Target, a ProQ/FinO family protein: MAKHWTIFNEPEAKPLMIGIKEVMIAEVKDKGLDIPESHIKQGLRSYISRKTYLKALTLGGNRFDMNGRPKGEITPQQQALAKQMLVEWAKKIAM

Starting binder, a nanobody (VHH): QLQLVETGGGLVKPGGSLRLSCVVSGFTDDIYGMAWVRQAPGKELEWVSSIVEFVGLIYYEDSVKGRFTISTDNAKNTLYLQMSSLKPEDTAVYYCARFRFVSLEIQYWGQGTQVTVSS

Predicted starting complex, target first:
Amino acid sequence: MAKHWTIFNEPEAKPLMIGIKEVMIAEVKDKGLDIPESHIKQGLRSYISRKTYLKALTLGGNRFDMNGRPKGEITPQQQALAKQMLVEWAKKIAM
Amino acid sequence: QLQLVETGGGLVKPGGSLRLSCVVSGFTDDIYGMAWVRQAPGKELEWVSSIVEFVGLIYYEDSVKGRFTISTDNAKNTLYLQMSSLKPEDTAVYYCARFRFVSLEIQYWGQGTQVTVSS
């Protein structure tokens, strides 16, 4: 999936759009790409489990599709939650 | 389809304890979090506690730290909130909720269970 959608190769993560998995599956079907749904699920799991992804949510701003296009925004509530979760992540690592 | 069913609410005196349970049924193959969210009368929804087990994150709202404990029993597909040292300001409807970690958006809500802390 990283060969097709270069956003997943970038060193800093970007916040992903709501419904990103479904949109990625639909593009695979529409364009006849050789990417199994299981690989999409595994790739997204790896990407969003990174500390840099949670950090990106704390910055607010836009969400992006798999092609790097803006698709929605991070709400202030979501941004606040991400900041609180990042604080807890830092505590987990320091312990 | 995913369903969330809360139990364990009730009336308790200040300083008392309750354990809320949330039975989760349905399929779950994404990175998700589970949360307890409460709404006191006339107030906005408040995230009380959440757990994202896959990445090992647990969050507590400041006013409940040290008094509430979130946990899971995966063999029973059950989320718990152990509440101790309850105060009148903990009075609220408590909802079990499931959110996708990618978005922090709640996808599924339970029906809610009433917790009343009164003398």

The target site was mostly helical. It included basic residues (Lys21, Lys41, Arg45) and hydrophobic ones (Ile48, Leu81, Met85, Trp89), with loops contributing Leu16, Ile18, Arg63 and Lys92. Numbering is sequential along each chain and follows no antibody scheme.

All structures and outcomes here came from computational prediction, and none from an assay. Each step altered the baseline, the best design up to then. The starting nanobody could not be placed reliably on the target.

## Step 1: I31V and R100I

The replacements fell in CDR1 and CDR3, where neither Ile31 nor Arg100 had dependable contacts. Were the binder to take on both, the predicted result would be a loss of binding. Its placement remained uncertain, leaving no contacts to explain the decline, and the starting design stayed the baseline.

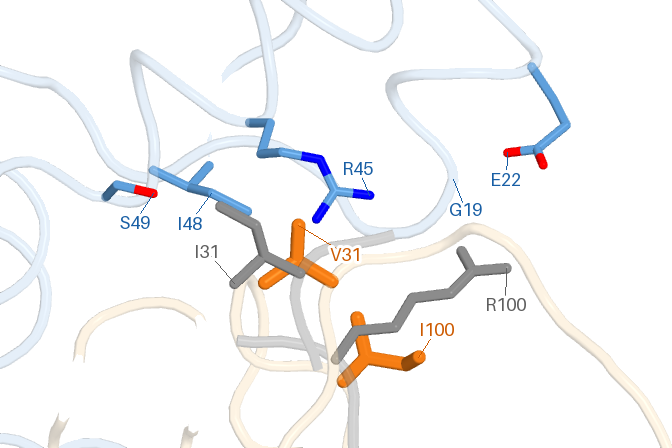
I31V and R100I, with old side chains in gray, new ones in orange, and target residues including Glu22, Arg45 and Ile48 in blue. Each close-up shows one of several predicted models, with close polar atoms joined by dashes; a bond that most other predictions lack is treated as absent in the text.

## Step 2: I31D

Binder Ile31, still without an assignable partner, became aspartate. Following I31D, the binder was predicted to bind far more strongly, and this became the baseline. The nanobody now had a credible pose, with Asp31 resting against target Arg45 and Ile48 and forming a salt bridge to that arginine. A negative charge facing this basic stretch probably helped fix the orientation.

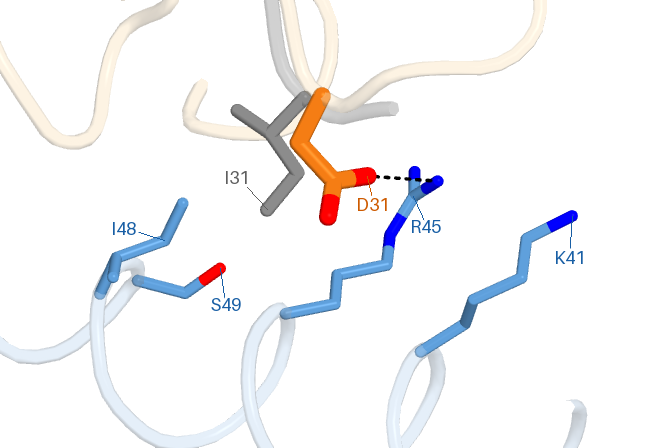
I31D beside target Lys41, Arg45, Ile48 and Ser49.

## Step 3: D30T

The neighboring CDR1 residue, Asp30, formed a salt bridge with target Lys21. The computed outcome of D30T for engagement of the target was a loss, so Asp30 stayed. Thr30 hydrogen-bonded to target Arg45 instead, and binder Asp31 came away from target Ile48. A neutral hydroxyl apparently could not make up for the charge pair.

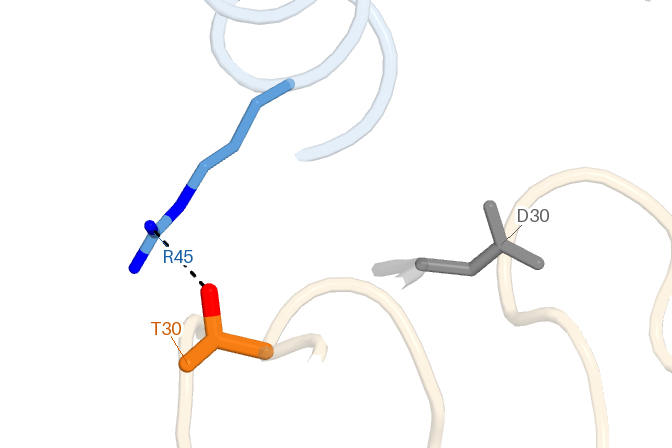
D30T near target Arg45, with the old binder laid onto the new pose.

## Step 4: F99Y

In CDR3, Phe99 lay against target Met85. The model estimated that F99Y boosted binding, and the replacement was carried forward. Tyr99 kept the Met85 contact, while binder Glu105 gained one with target Ile18. No hydrogen bond to the target appeared for the added hydroxyl, so the benefit may have been indirect, through the way the loop sat.

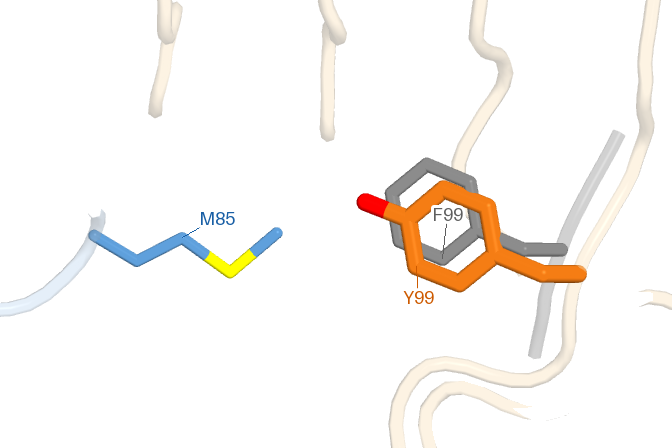
F99Y beside target Met85.

## Step 5: F54E and V102Y

Phe54 in CDR2 leaned on target Arg45 and Ile48. Val102 in CDR3 sat among target Leu16, Ile20, Ile48 and Tyr53, with a backbone hydrogen bond to the last. In the prediction, the F54E and V102Y variant engaged the target far less strongly than the baseline did, and it was dropped. No reliable pose survived. Losing the ring at 54 or crowding the space at 102 could each have been responsible.

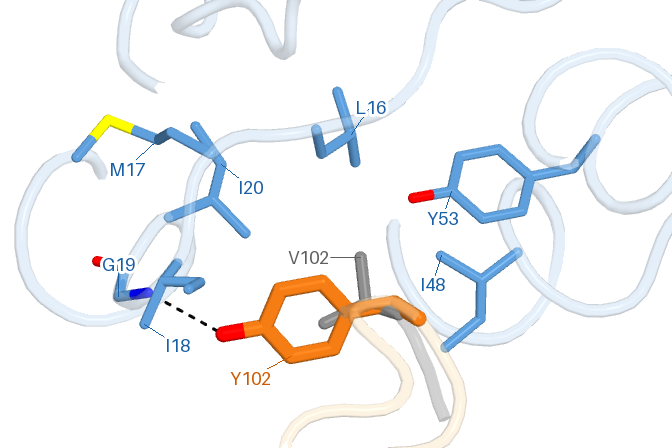
V102Y among target residues including Leu16, Ile20, Ile48 and Tyr53.

## Step 6: D31Y and V102Q

This pair replaced binder Asp31, the charge partner of target Arg45, and Val102, in the hydrophobic cluster around target Ile48. Were the binder to adopt both, weaker binding would be expected, so neither was kept.

Tyr31 touched Arg45 without a salt bridge. Gln102 hydrogen-bonded to the backbone of target Leu16 and Met17 but no longer packed against Ile20 or Tyr53. Binder Phe54, Arg100 and Phe101 also lost contacts. The new hydrogen bonds seemingly did not repay these losses, though the blame could not be divided between the replacements.

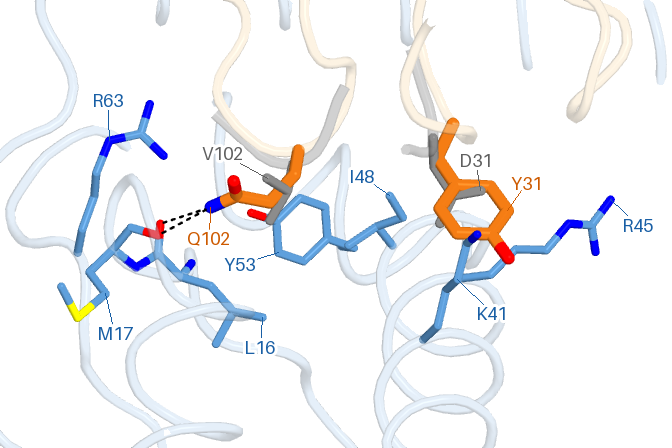
D31Y and V102Q with target residues including Leu16, Met17, Arg45, Ile48 and Tyr53.

## Step 7: F101V

Phe101 in CDR3 rested on target Ile48. Following F101V, the modelled binder held the target more weakly, and phenylalanine was retained. Val101 still reached Ile48, but contacts shifted elsewhere: binder Val102 lost its packing against target Tyr53, and target Met85 traded binder Leu57 for Trp47 and Tyr59. The large ring may have helped seat the surrounding interface.

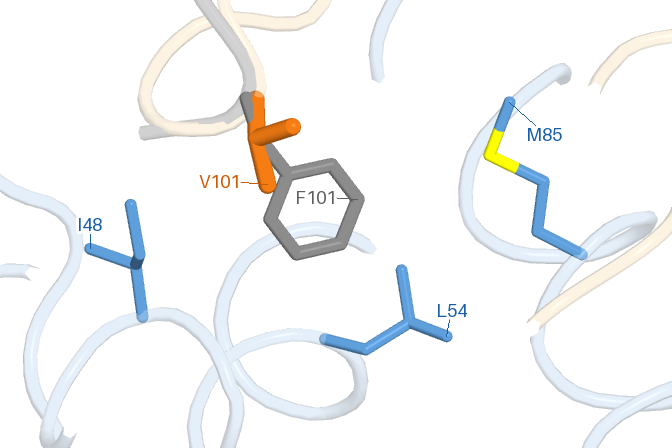
F101V with target Ile48, Leu54 and Met85.

## Step 8: D31I

This replacement restored the original isoleucine where binder Asp31 touched target Ile48 and paired with Arg45. The predicted outcome of D31I was a large loss of engagement, and the baseline stood. Ile31 touched both residues but could form no salt bridge, and binder Phe54 slipped off Ile48. Although binder Asp30 bridged to target Lys21 in this variant, that apparently could not substitute for the charge at 31.

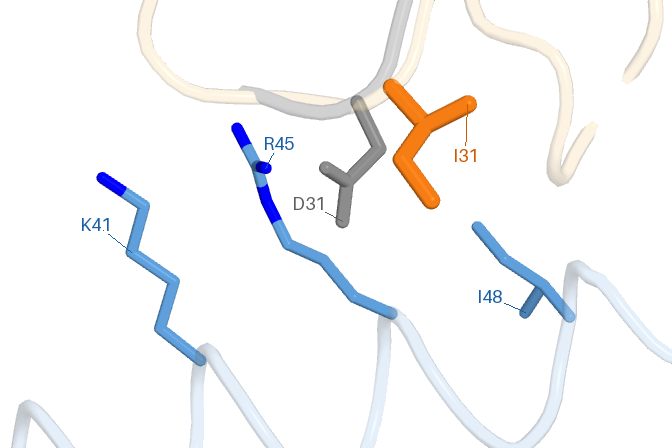
D31I beside target Lys41, Arg45 and Ile48.

## Step 9: F54R and G56A

Both positions lay in CDR2, where Phe54 met target Arg45 and Ile48, and Gly56 only grazed target Lys92. The model estimated that the pair greatly diminished binding, and it was discarded. The nanobody could no longer be placed with confidence. Arginine at 54 may have been repelled by Arg45, or alanine may have strained a turn that needed glycine's flexibility.

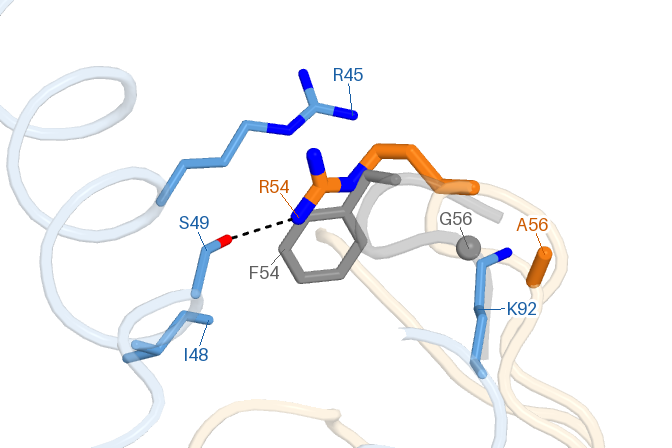
F54R and G56A with target Arg45, Ile48, Ser49 and Lys92.

## Step 10: V102T

Binder Val102 contacted target Leu16, Ile20, Ile48 and Tyr53, and threonine offered nearly the same shape with a hydroxyl in place of a methyl. The V102T variant was computed to engage the target less strongly than the baseline did, so valine stayed.

Of those packing contacts, only Ile48 remained. Backbone hydrogen bonds appeared from Thr102 to target Arg63 and from binder Ser103 to target Gln78. With size almost unchanged, the likely cost was putting a polar group in hydrophobic surroundings.

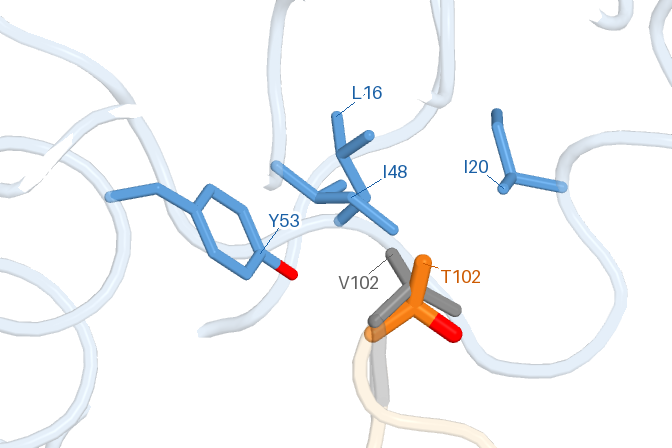
V102T among target Leu16, Ile20, Ile48 and Tyr53.

## Step 11: D31L

Binder Asp31, salt-bridged to target Arg45 and touching Ile48, gave way to similarly branched but uncharged leucine. Were the binder to carry D31L, the predicted result would be weaker binding, so the baseline was unchanged. Leu31 lay against both residues, and binder Asp30 again paired with target Lys21. As with isoleucine, the missing bridge to Arg45 was the likely cause, though the contacts did not clearly explain why leucine cost less.

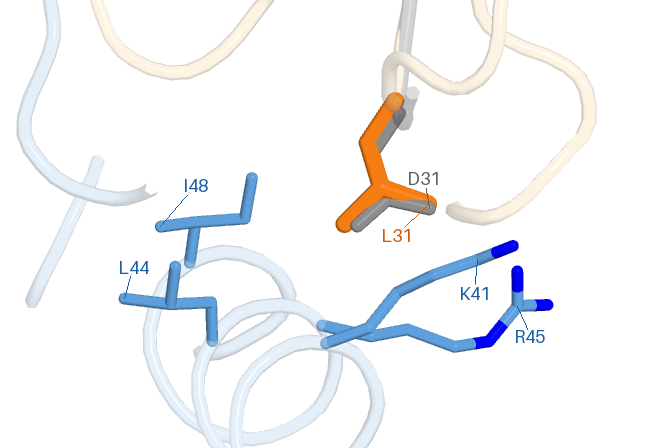
D31L beside target Lys41, Leu44, Arg45 and Ile48.

## Step 12: L57H and S103Y

The binder's Leu57, in CDR2, lay across target Met85, Glu88 and Trp89. Ser103 in CDR3 touched target Ile18 and made a backbone hydrogen bond to Arg63. Following both replacements, predicted binding was far weaker, and neither was adopted.

His57 lost Glu88 but hydrogen-bonded to the Met85 backbone, while Tyr103 added contacts with target Met17 and Gly19. Elsewhere, binder Val55, Tyr59 and Arg100 lost their links to target Lys92, Leu81 and Glu22, respectively. Polarity at 57, bulk at 103 or both may have unsettled the wider fit.

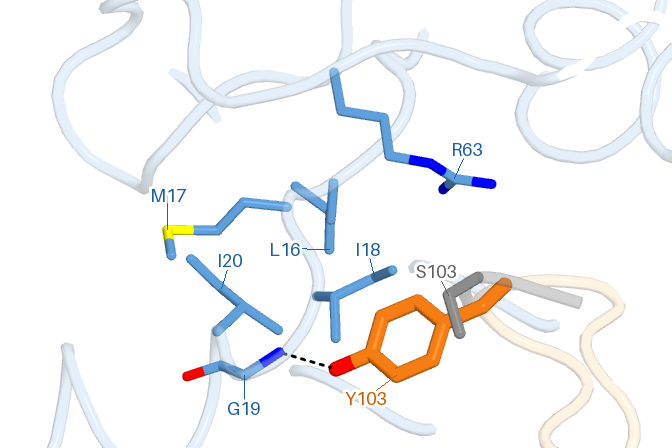
S103Y beside target Leu16 through Ile20 and Arg63.

## Step 13: V55I and V102L

Two binder valines each grew by one carbon. Val55 in CDR2 touched target Ser49 and Trp89, with a backbone hydrogen bond to Lys92, and Val102 sat among target Leu16, Ile20, Ile48 and Tyr53. The modelled outcome for engagement was an improvement, and both replacements entered the baseline.

Ile55 kept the same partners. Leu102 packed against only Leu16 and Ile48, but held its backbone bond to Tyr53 and added one to target Arg63. Binder Ser103 gained a backbone bond to target Gln78, while binder Arg100 and Glu105 lost contacts. The same new bonds had appeared with Thr102, so they alone did not explain the gain. Extra hydrophobic surface at either position may have mattered.

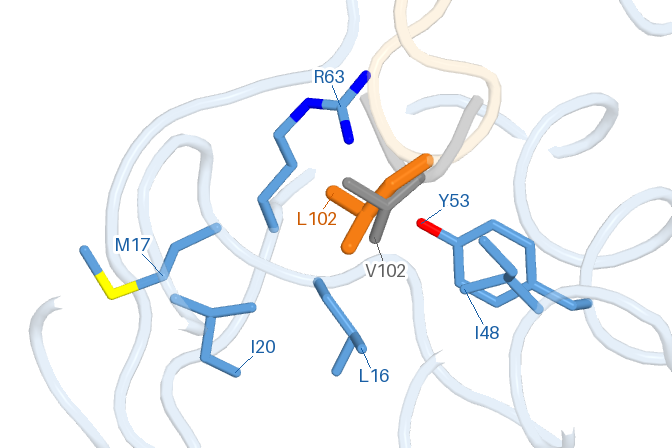
V102L among target residues including Leu16, Ile48, Tyr53 and Arg63.

## Step 14: D31F

Binder Asp31 still touched target Ile48 and paired with Arg45. By the model's estimate, D31F diminished binding, and aspartate was kept. Phe31 spread across target Lys41, Arg45 and Ile48, but this broader contact seemed to be worth less than the salt bridge.

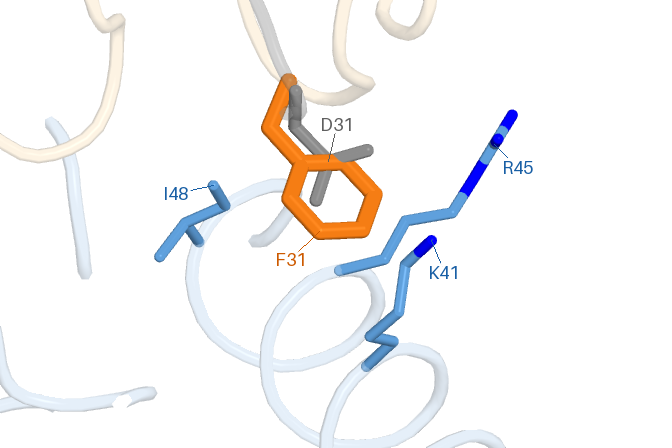
D31F beside target Lys41, Arg45 and Ile48.

## Step 15: S103M

Binder Ser103 sat against target Ile18, with backbone hydrogen bonds to Arg63 and Gln78. The S103M variant was predicted to engage the target far less strongly than the baseline did, and it was set aside. Its pose was too uncertain to read contacts from. A long side chain may not have fitted where the backbone approached so closely, which would also agree with the result for the pair containing S103Y.

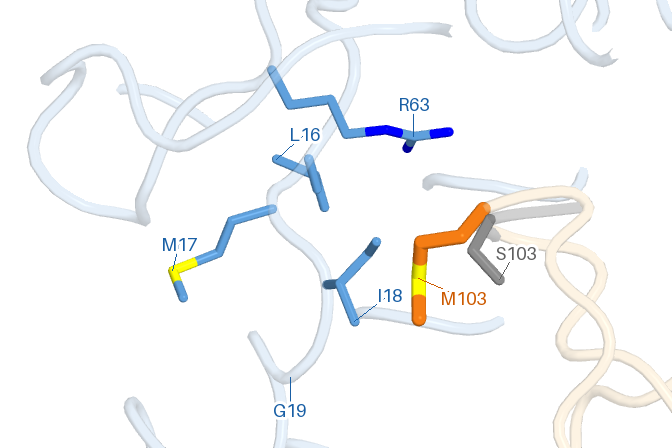
S103M beside target Leu16 through Gly19 and Arg63.

## Step 16: D30A and L102E

Binder Asp30 paired with target Lys21, and binder Leu102 lay against target Leu16 and Ile48. Were the binder to take on both replacements, a large loss of binding would be expected, so the baseline held.

Ala30 only brushed target Arg45, and binder Asp31 lost Ile48, as it had with D30T. Glu102 kept the backbone bonds and touched target Ile48 and Tyr53, but not Leu16. Removing a salt bridge and placing a charge among hydrophobic residues could both have contributed.

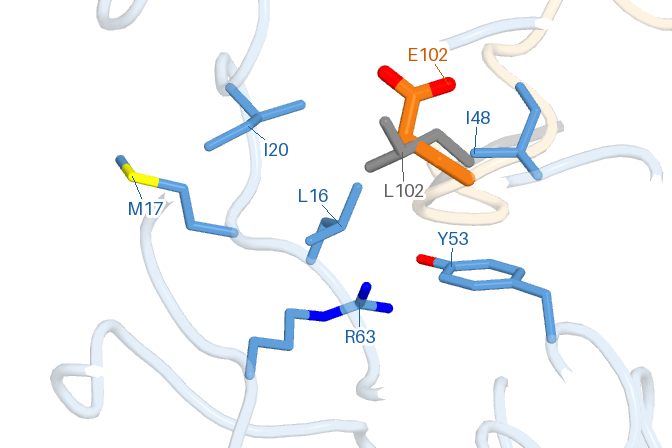
L102E among target residues including Leu16, Ile48, Tyr53 and Arg63.

## The design and its interface

The best design overall carried I31D, V55I, F99Y and V102L: QLQLVETGGGLVKPGGSLRLSCVVSGFTDDDYGMAWVRQAPGKELEWVSSIVEFIGLIYYEDSVKGRFTISTDNAKNTLYLQMSSLKPEDTAVYYCARYRFLSLEIQYWGQGTQVTVSS

It had a confidently modelled interface and was predicted to bind far better than the starting nanobody.

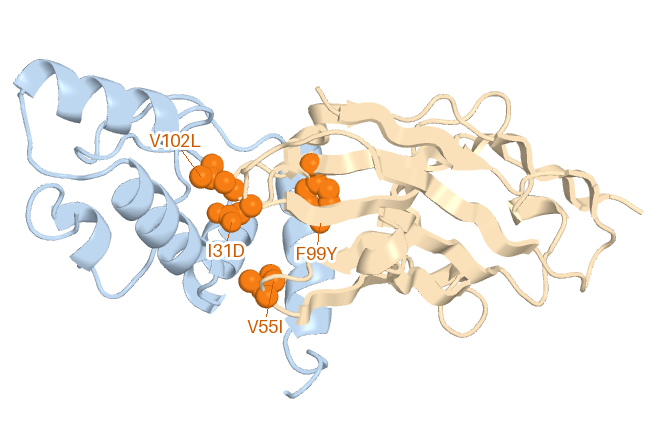
The whole final complex, with the target in pale blue, the binder in pale orange and the side chains that differ from the start as orange spheres.

The predictions favored an acidic CDR1 facing the target's basic residues. Binder Asp31, paired with target Arg45, had the best support, outperforming isoleucine, leucine and phenylalanine in single replacements. Binder Asp30 bridged to target Lys21, and binder Asp29, never varied, to both Lys21 and Lys41.

Around target Ile48, they favored aromatic rings at binder positions 54 and 101 and an aliphatic side chain at 102, though 54 was only changed in pairs. Small Ser103 suited the stretch where the CDR3 backbone bonded to target Tyr53, Arg63 and Gln78. The target helix bearing Leu81, Met85 and Trp89 was covered by binder Trp47, Ile55, Leu57, Tyr59, Tyr99 and Leu104, and framework Lys65 paired with target Glu88. Of that group, only position 99 was tested alone, and tyrosine was preferred to phenylalanine.

The predictions argued against neutralizing binder positions 30 or 31, shrinking 101, making 102 polar or enlarging 103. Less directly, they also disfavored a charge at 54 and histidine at 57. Extra hydrogen bonds or broader contact did not rescue designs that gave up the CDR1 charge pairs or the hydrophobic fit beside them.